The target is an SCP2 sterol-binding domain-containing protein from Rhodoferax.

Target sequence: MLYDDLSALAQQLNDNRGARSLMEAFPKTIRIETDDGSALTLSFAGGRMAVAQGPGGEPDITVQTQPLAFARVVRGELDYSHLMAHGTLRVTKGKVSDMVLLNRILWITKRGAAA

Starting binder sequence: MSIKEEIEEIIEEIKRKLKEQSGYLPEDDNIYWLFDDVLELFKEALKKKSDSILEGIKILFKSILEELEERERKQ

Modelled complex:
Amino acid sequence: MLYDDLSALAQQLNDNRGARSLMEAFPKTIRIETDDGSALTLSFAGGRMAVAQGPGGEPDITVQTQPLAFARVVRGELDYSHLMAHGTLRVTKGKVSDMVLLNRILWITKRGAAA
Amino acid sequence: MSIKEEIEEIIEEIKRKLKEQSGYLPEDDNIYWLFDDVLELFKEALKKKSDSILEGIKILFKSILEELEERERKQ
Repeated sequence: MLYDDLSALAQQLNDNRGARSLMEAFPKTIRIETDDGSALTLSFAGGRMAVAQGPGGEPDITVQTQPLAFARVVRGELDYSHLMAHGTLRVTKGKVSDMVLLNRILWITKRGAAA
Repeated sequence: MSIKEEIEEIIEEIKRKLKEQSGYLPEDDNIYWLFDDVLELFKEALKKKSDSILEGIKILFKSILEELEERERKQ
């Protein structure tokens, strides 16, 4: 479910020229650890987003979160700030301020679709 | 100093940075609506008097401030 939502987002972002420059400026690997014991890897490279099952290699950023709640964030139903405020998303490795940049990318197909 | 007062100082610094950078930031930059969203979360957390939620909100405001500081250094 979360994997499918992230994969759909990646496809949307990779088809969006406006998103390319934002993703080029964010060449990071994020590990998403979920409380069901699984992990996903988001990789931004060459202005593209890739999603993989599993923890991957050494990430720049690791977040620990709830898969159902984060899926809502990915779908644009909820902002990640609500998860962080309530402790259901935590940055356990890396710069917390990188989440601000990631958030801009997460919303670009939803806020800037007509642009 | 209380956590509320700590957060309020961070908010004021964010406001100063936004004003200083207003000529360089797009009016529809997500940082503006994220800041507004976290301010609303802050007001709600104060009503609930929850220290754990306030700690999460402080982290959010600090991350916004750090991003603004990073943008400043790249200029």

Every structure and outcome here is a model's prediction about the interface, and none is a laboratory measurement.

## Trial 1

N30P/D51P/I53L/S63E is predicted to be severely damaging, so the starting design stays as the template. The binder shifts, and its residue 30, at the start of helix 2, trades target Arg104 for Leu101. In helix 3, Leu53 keeps isoleucine's contacts, Glu63 touches target Val96 but loses Ser97, and Pro51 makes no lasting contact. Proline or the added charge may disturb this helix, but the edits cannot be separated.

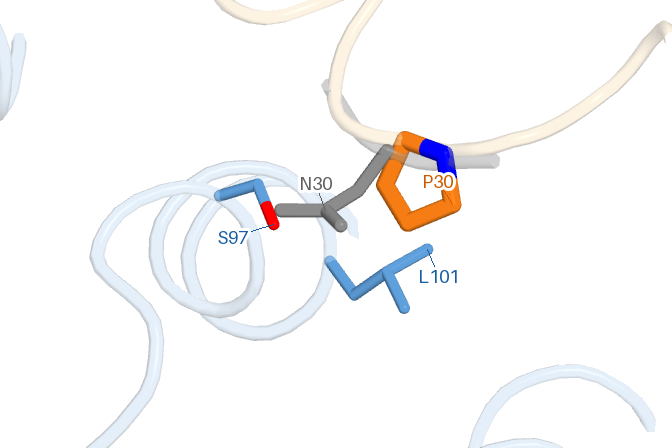
N30P near target Ser97 and Leu101, with the old binder laid onto the new pose (old side chain gray, new orange, target blue). Only one of the repeated predictions is pictured each time, with dashes for its possible hydrogen bonds; the discussion ignores those that don't recur across predictions.

## Trial 2

With W33R/E40R/E44D/I53L, the modelled interface improves, and this becomes the template. In helix 2, Trp33 lay against target Asp79, Trp107 and Arg111, whereas Arg33 rests on Val100. Leu53 still covers target Ala85 and His86, and positions 40 and 44 stay clear. As the binder shifts, its Asn30 moves to target Ser97 and Val100, and its Asp37 leaves target Asp79. Relief of that acid-acid repulsion may contribute.

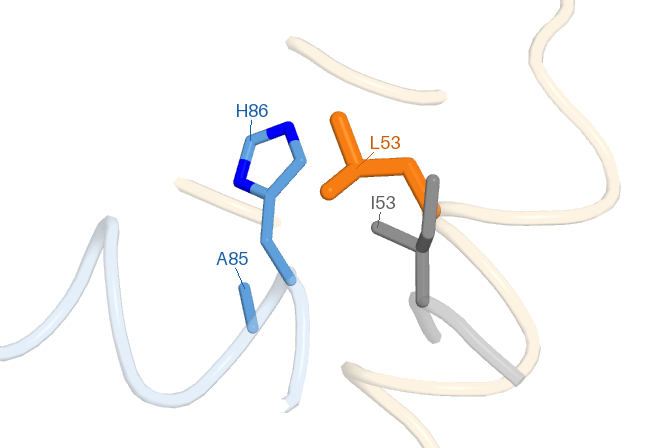
I53L beside target Ala85 and His86.

## Trial 3

Predicted binding is much weaker for N30P/R33W/I57A/F61R. Pro30 exchanges target Val100 for Leu101, while Trp33 leaves Val100 for Leu101 and Arg104. Despite new salt bridges, the binder's Leu34 loses target Tyr80 and Ser97. Ala57 and Arg61 make no lasting target contact, but they replace larger or more hydrophobic helix 3 residues that may support the binder's fold.

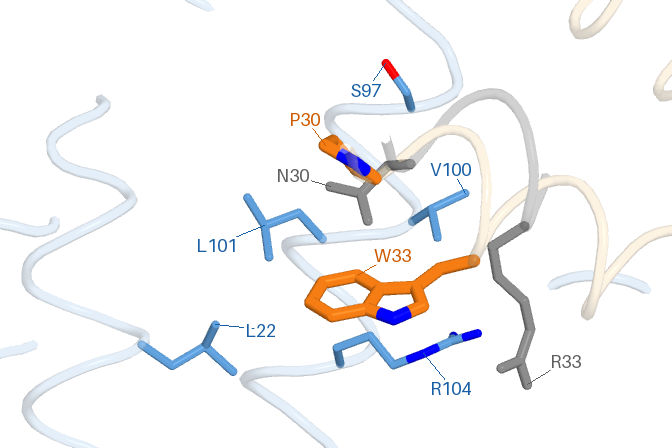
N30P and R33W with target Leu22, Ser97, Val100, Leu101 and Arg104.

## Trial 4

N30L/L41H/L60M/E67F is far inferior by the score, and the model cannot place the binder reliably. In the template, Glu67 in helix 3 hydrogen-bonds to the backbone of target Val96 and Ser97, and to Ser97 itself. Phenylalanine cannot form these bonds. The other edits alter contacts with target Ser97 and Val100 (Asn30), Ser81 (Leu41), and Met84 and Ala85 (Leu60), so blame may be shared.

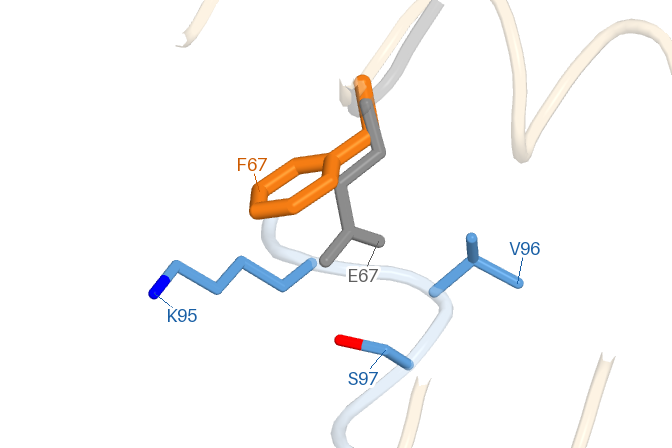
E67F near target Lys95, Val96 and Ser97, with the variant laid onto the template's pose.

## Trial 5

I31L/E67D is expected to be a much weaker binder, again with no dependable placement. Aspartate keeps the charge of Glu67 but is one carbon shorter, which may leave it out of reach of the target backbone. The binder's Ile31, which touched target Ser97, changes shape too, so length at 67 is a plausible explanation only.

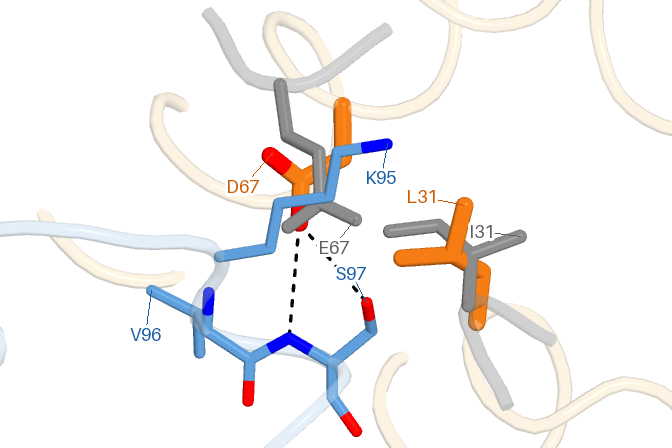
E67D and I31L near target Lys95, Val96 and Ser97.

## Trial 6

The modelled interface deteriorates sharply with N30I/D37G/L60I/E67Y, and its geometry becomes uncertain. Gly37 removes the side chain that hydrogen-bonded to target Tyr80, and tyrosine is a bulky substitute for the carboxylate at 67. Isoleucines at 30 and 60 also put β-branched side chains into contacting helix positions.

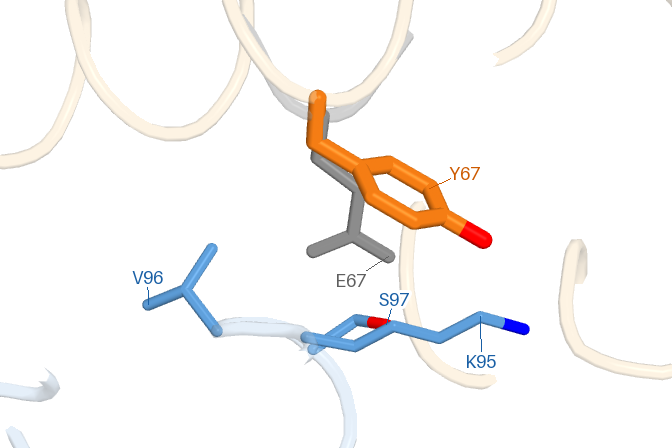
E67Y near target Lys95, Val96 and Ser97, with the variant laid onto the template's pose.

## Trial 7

L53H/L60I is predicted to be highly damaging. His53 gains a hydrogen bond to target His86 but gives up Ala85, while Ile60 still meets Met84 and Ala85. Farther away, the binder's Leu34 and Asp37 lose their hold on target Tyr80. The two leucines may seat helix 3 better than a polar ring and a β-branched side chain do.

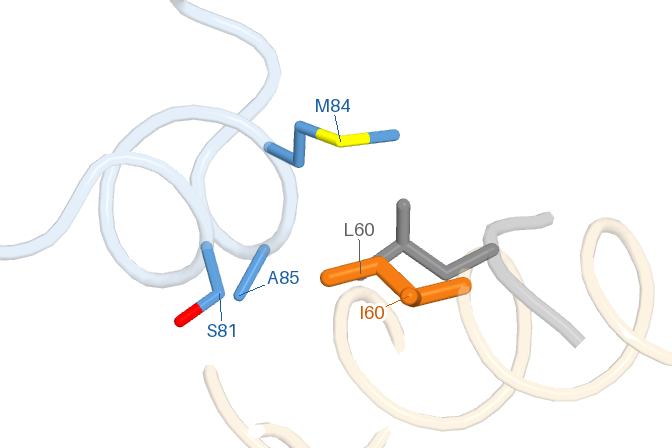
L60I beside target Ser81, Met84 and Ala85.

## Trial 8

S2T/S50D/I59R is superior by the score and is carried forward as the template. Where Ile59 in helix 3 made no lasting contact, the longer arginine grazes target Met84, Ala85 and Gly87. The binder's Leu41 and Leu53 gain target His82 and its Ser63 gains Val96, though a few other contacts lapse. Arginine's reach may help, but the loop residues Thr2 and Asp50 could act indirectly.

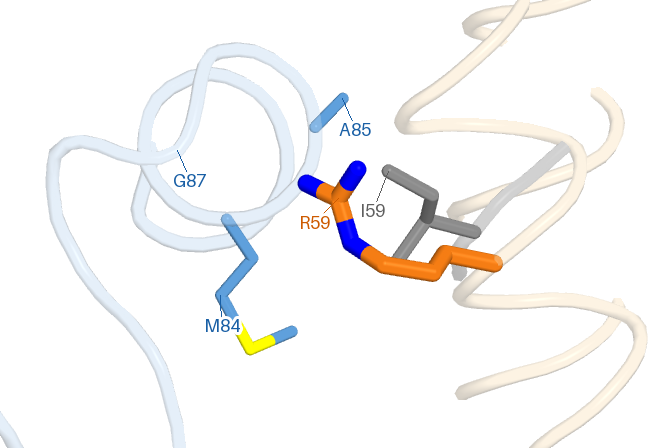
I59R near target Met84, Ala85 and Gly87.

## Trial 9

For R33W/L34I/L41T/E67Q, predicted binding is weaker. Trp33 keeps target Val100 without placing a positive charge near Arg104, and Ile34 adds Tyr80. Thr41 hydrogen-bonds to target Ser81 but loses His82. Gln67 preserves the hydrogen bonds to target Val96 and Ser97, which may be why the binder still docks. Losing the negative charge beside target Lys95, or the hydrophobic bulk at 41, could explain the decline.

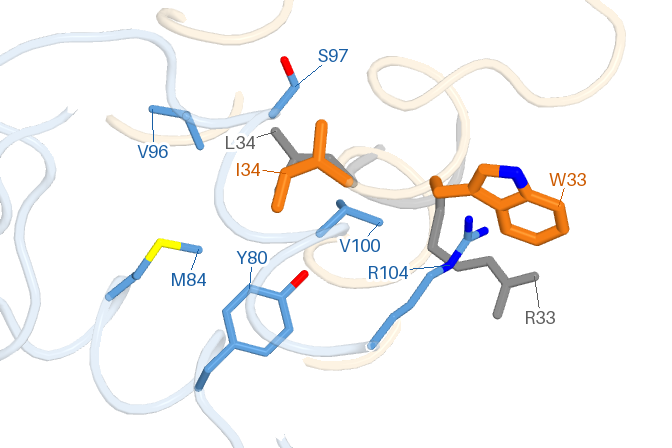
L34I and R33W with target Tyr80, Met84, Val96, Ser97, Val100 and Arg104.

## Trial 10

L34I/D37E/L53I/L60G is expected to be a far weaker binder, and the model finds no convincing arrangement. Gly60 removes the leucine covering target Met84 and Ala85 and may loosen helix 3. Glu37 lengthens the hydrogen-bond partner of target Tyr80, while both isoleucines reshape hydrophobic contacts. Glycine is the most drastic change, though it is not tested alone.

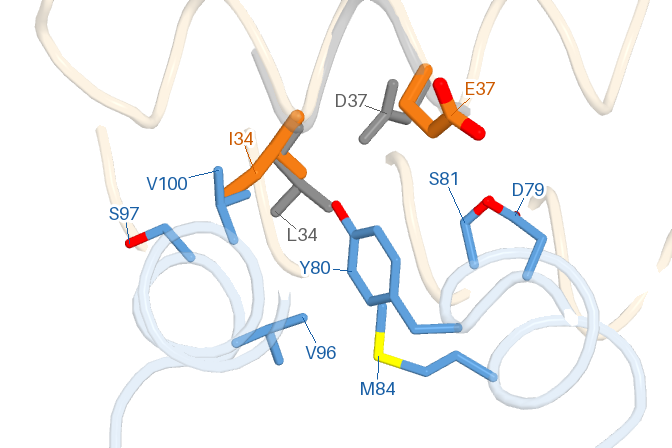
L34I and D37E near target residues including Asp79, Tyr80, Val96 and Val100, with the variant laid onto the template's pose.

## Trial 11

I31F/R33Y/L34I/R71Y proves greatly inferior by the score. Tyr33 keeps target Val100, and Ile34 keeps Val96, Ser97 and Val100. Phe31 and Tyr71 lose only glancing contacts with target Ser97. These small differences do not explain so large a drop.

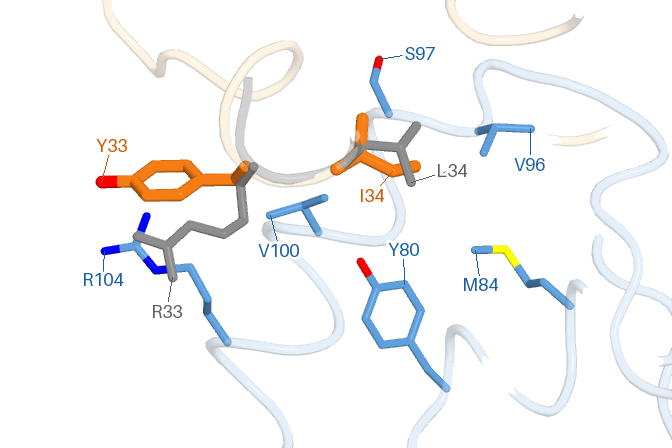
L34I and R33Y with target Tyr80, Met84, Val96, Ser97, Val100 and Arg104.

## Trial 12

R33I/L34V/L41D/L60Y makes predicted binding much weaker and leaves the binder's position unresolved. Ile33 and Val34 shorten the side chains over target Val100, and Asp41 brings a charge where leucine met target Ser81 and His82. Tyr60 may be too large to lie against target Met84 and Ala85.

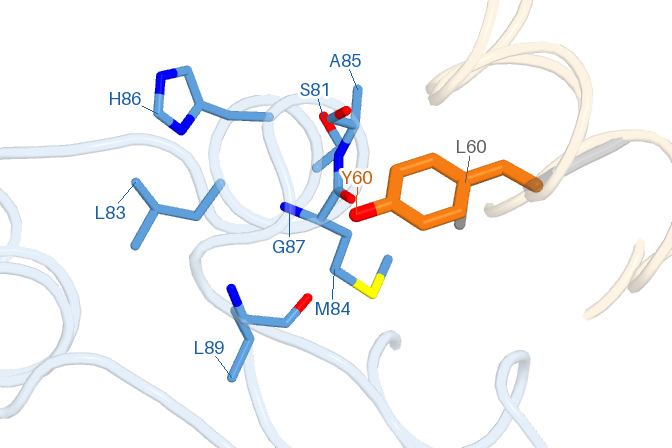
L60Y near target residues including Ser81, Met84 and Ala85, with the variant laid onto the template's pose.

## Trial 13

G23D/N30P is predicted to be advantageous and becomes the template. Pro30 retains asparagine's contacts with target Ser97 and Val100 and adds Leu101. A nonpolar ring suits this patch, and proline fits well in a helix's first turn. Asp23, in a loop, does not touch the target but may contribute. The losses in trials 1 and 3 may therefore reflect the accompanying edits or the different templates.

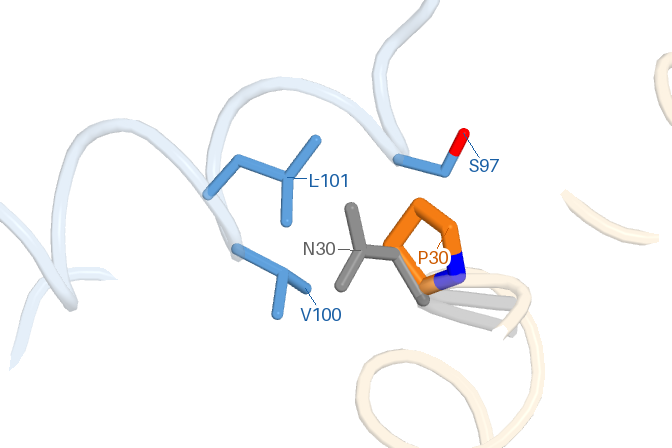
N30P beside target Ser97, Val100 and Leu101.

## Trial 14

With R40Y/E67A, the modelled interface deteriorates badly, and no reliable complex emerges. Arg40 had no lasting target contact, whereas Ala67 removes the group that hydrogen-bonded to target Val96 and Ser97. This points to Glu67 as an anchor, although an effect of Tyr40 is not excluded.

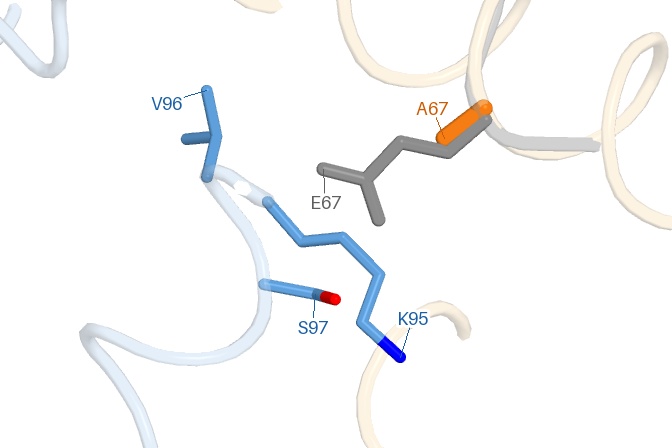
E67A near target Lys95, Val96 and Ser97, with the variant laid onto the template's pose.

## Trial 15

R33Y/E67F is expected to be a much weaker binder, and its placement is uncertain. Tyr33 replaces the arginine over target Val100, a change that left a docked complex in trial 11. Suspicion thus falls mainly on Phe67, which offers the target's backbone no hydrogen-bond partner.

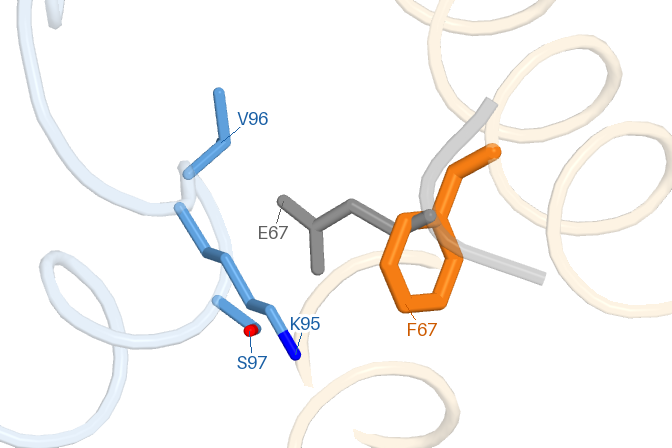
E67F near target Lys95, Val96 and Ser97.

## Trial 16

P30N/L34F is predicted to be very damaging. Asn30 gives up target Leu101. Phe34 reaches target Tyr80 and Met84 but loses Ser97, and the binder's Ser63 parts from target Val96. Earlier templates worked with Asn30, so the ring may add to the loss by crowding the space between the binder's helices and the target.

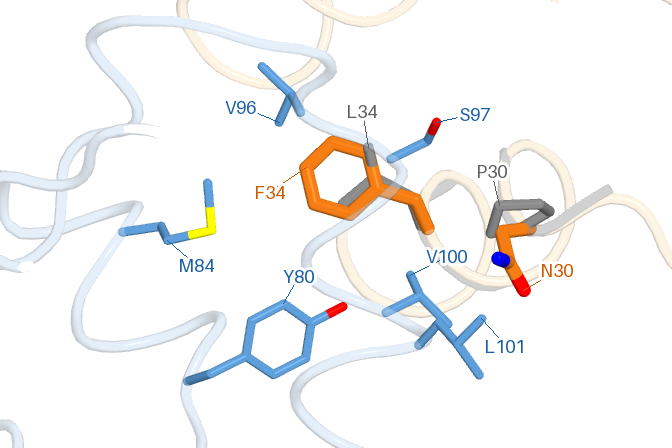
L34F and P30N with target Tyr80, Met84, Val96, Ser97, Val100 and Leu101.

## Trial 17

Predicted binding is far weaker with L34Y/L41W/L53G, for which the model settles on no clear arrangement. Large rings replace the leucines against target Val96, Ser97 and Val100 (position 34) and Ser81 and His82 (position 41). Gly53 uncovers target His82, Ala85 and His86. Both crowding and lost packing are plausible causes.

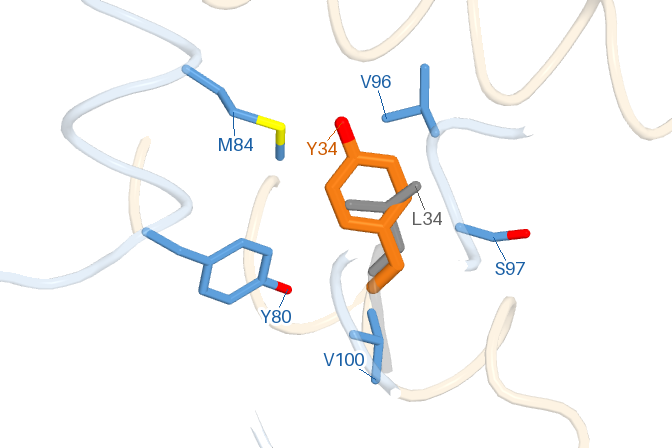
L34Y near target Tyr80, Met84, Val96, Ser97 and Val100, with the variant laid onto the template's pose.

## The final design

The best design is the template from trial 13, carrying S2T/G23D/N30P/W33R/E40R/E44D/S50D/I53L/I59R. Its interface is modelled with confidence, and its predicted binding is much stronger than the starting design's.

Final sequence: MTIKEEIEEIIEEIKRKLKEQSDYLPEDDPIYRLFDDVLRLFKDALKKKDDSLLEGIKRLFKSILEELEERERKQ

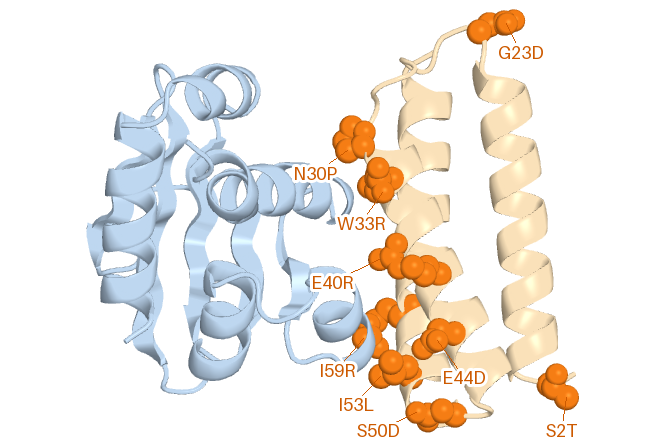
The final complex, with the target pale blue, the binder pale orange and side chains that differ from the start as orange spheres.

## What the target wants

The predictions favor a binder that lays helices 2 and 3 across the target's Tyr80 to His86 and Lys95 to Leu101 stretches. Since every trial combines edits, the preferences at single positions are inferences.

The clearest is glutamate at binder position 67, hydrogen-bonding to the backbone of target Val96 and Ser97. Glutamine keeps these bonds in an inferior design, while every variant with a shorter or aromatic residue there loses its reliable placement.

Leucines are favored for the packing: binder Leu34 on target Val96 and Val100, Leu41 on Ser81 and His82, Leu53 on His82, Ala85 and His86, and Leu60 on Met84 and Ala85. Around them, the predictions favor Pro30 against target Val100 and Leu101, Arg33 over Val100, Asp37 hydrogen-bonded to Tyr80, and a small Ser63 by Val96. The binder's Arg59 reaches the backbone of target Met84, despite the like charge of target Arg90 nearby.

The predictions disfavor aromatic rings, glycine, and polar or β-branched residues in place of the four leucines. An added contact or hydrogen bond is not enough when it comes with the loss of this packing.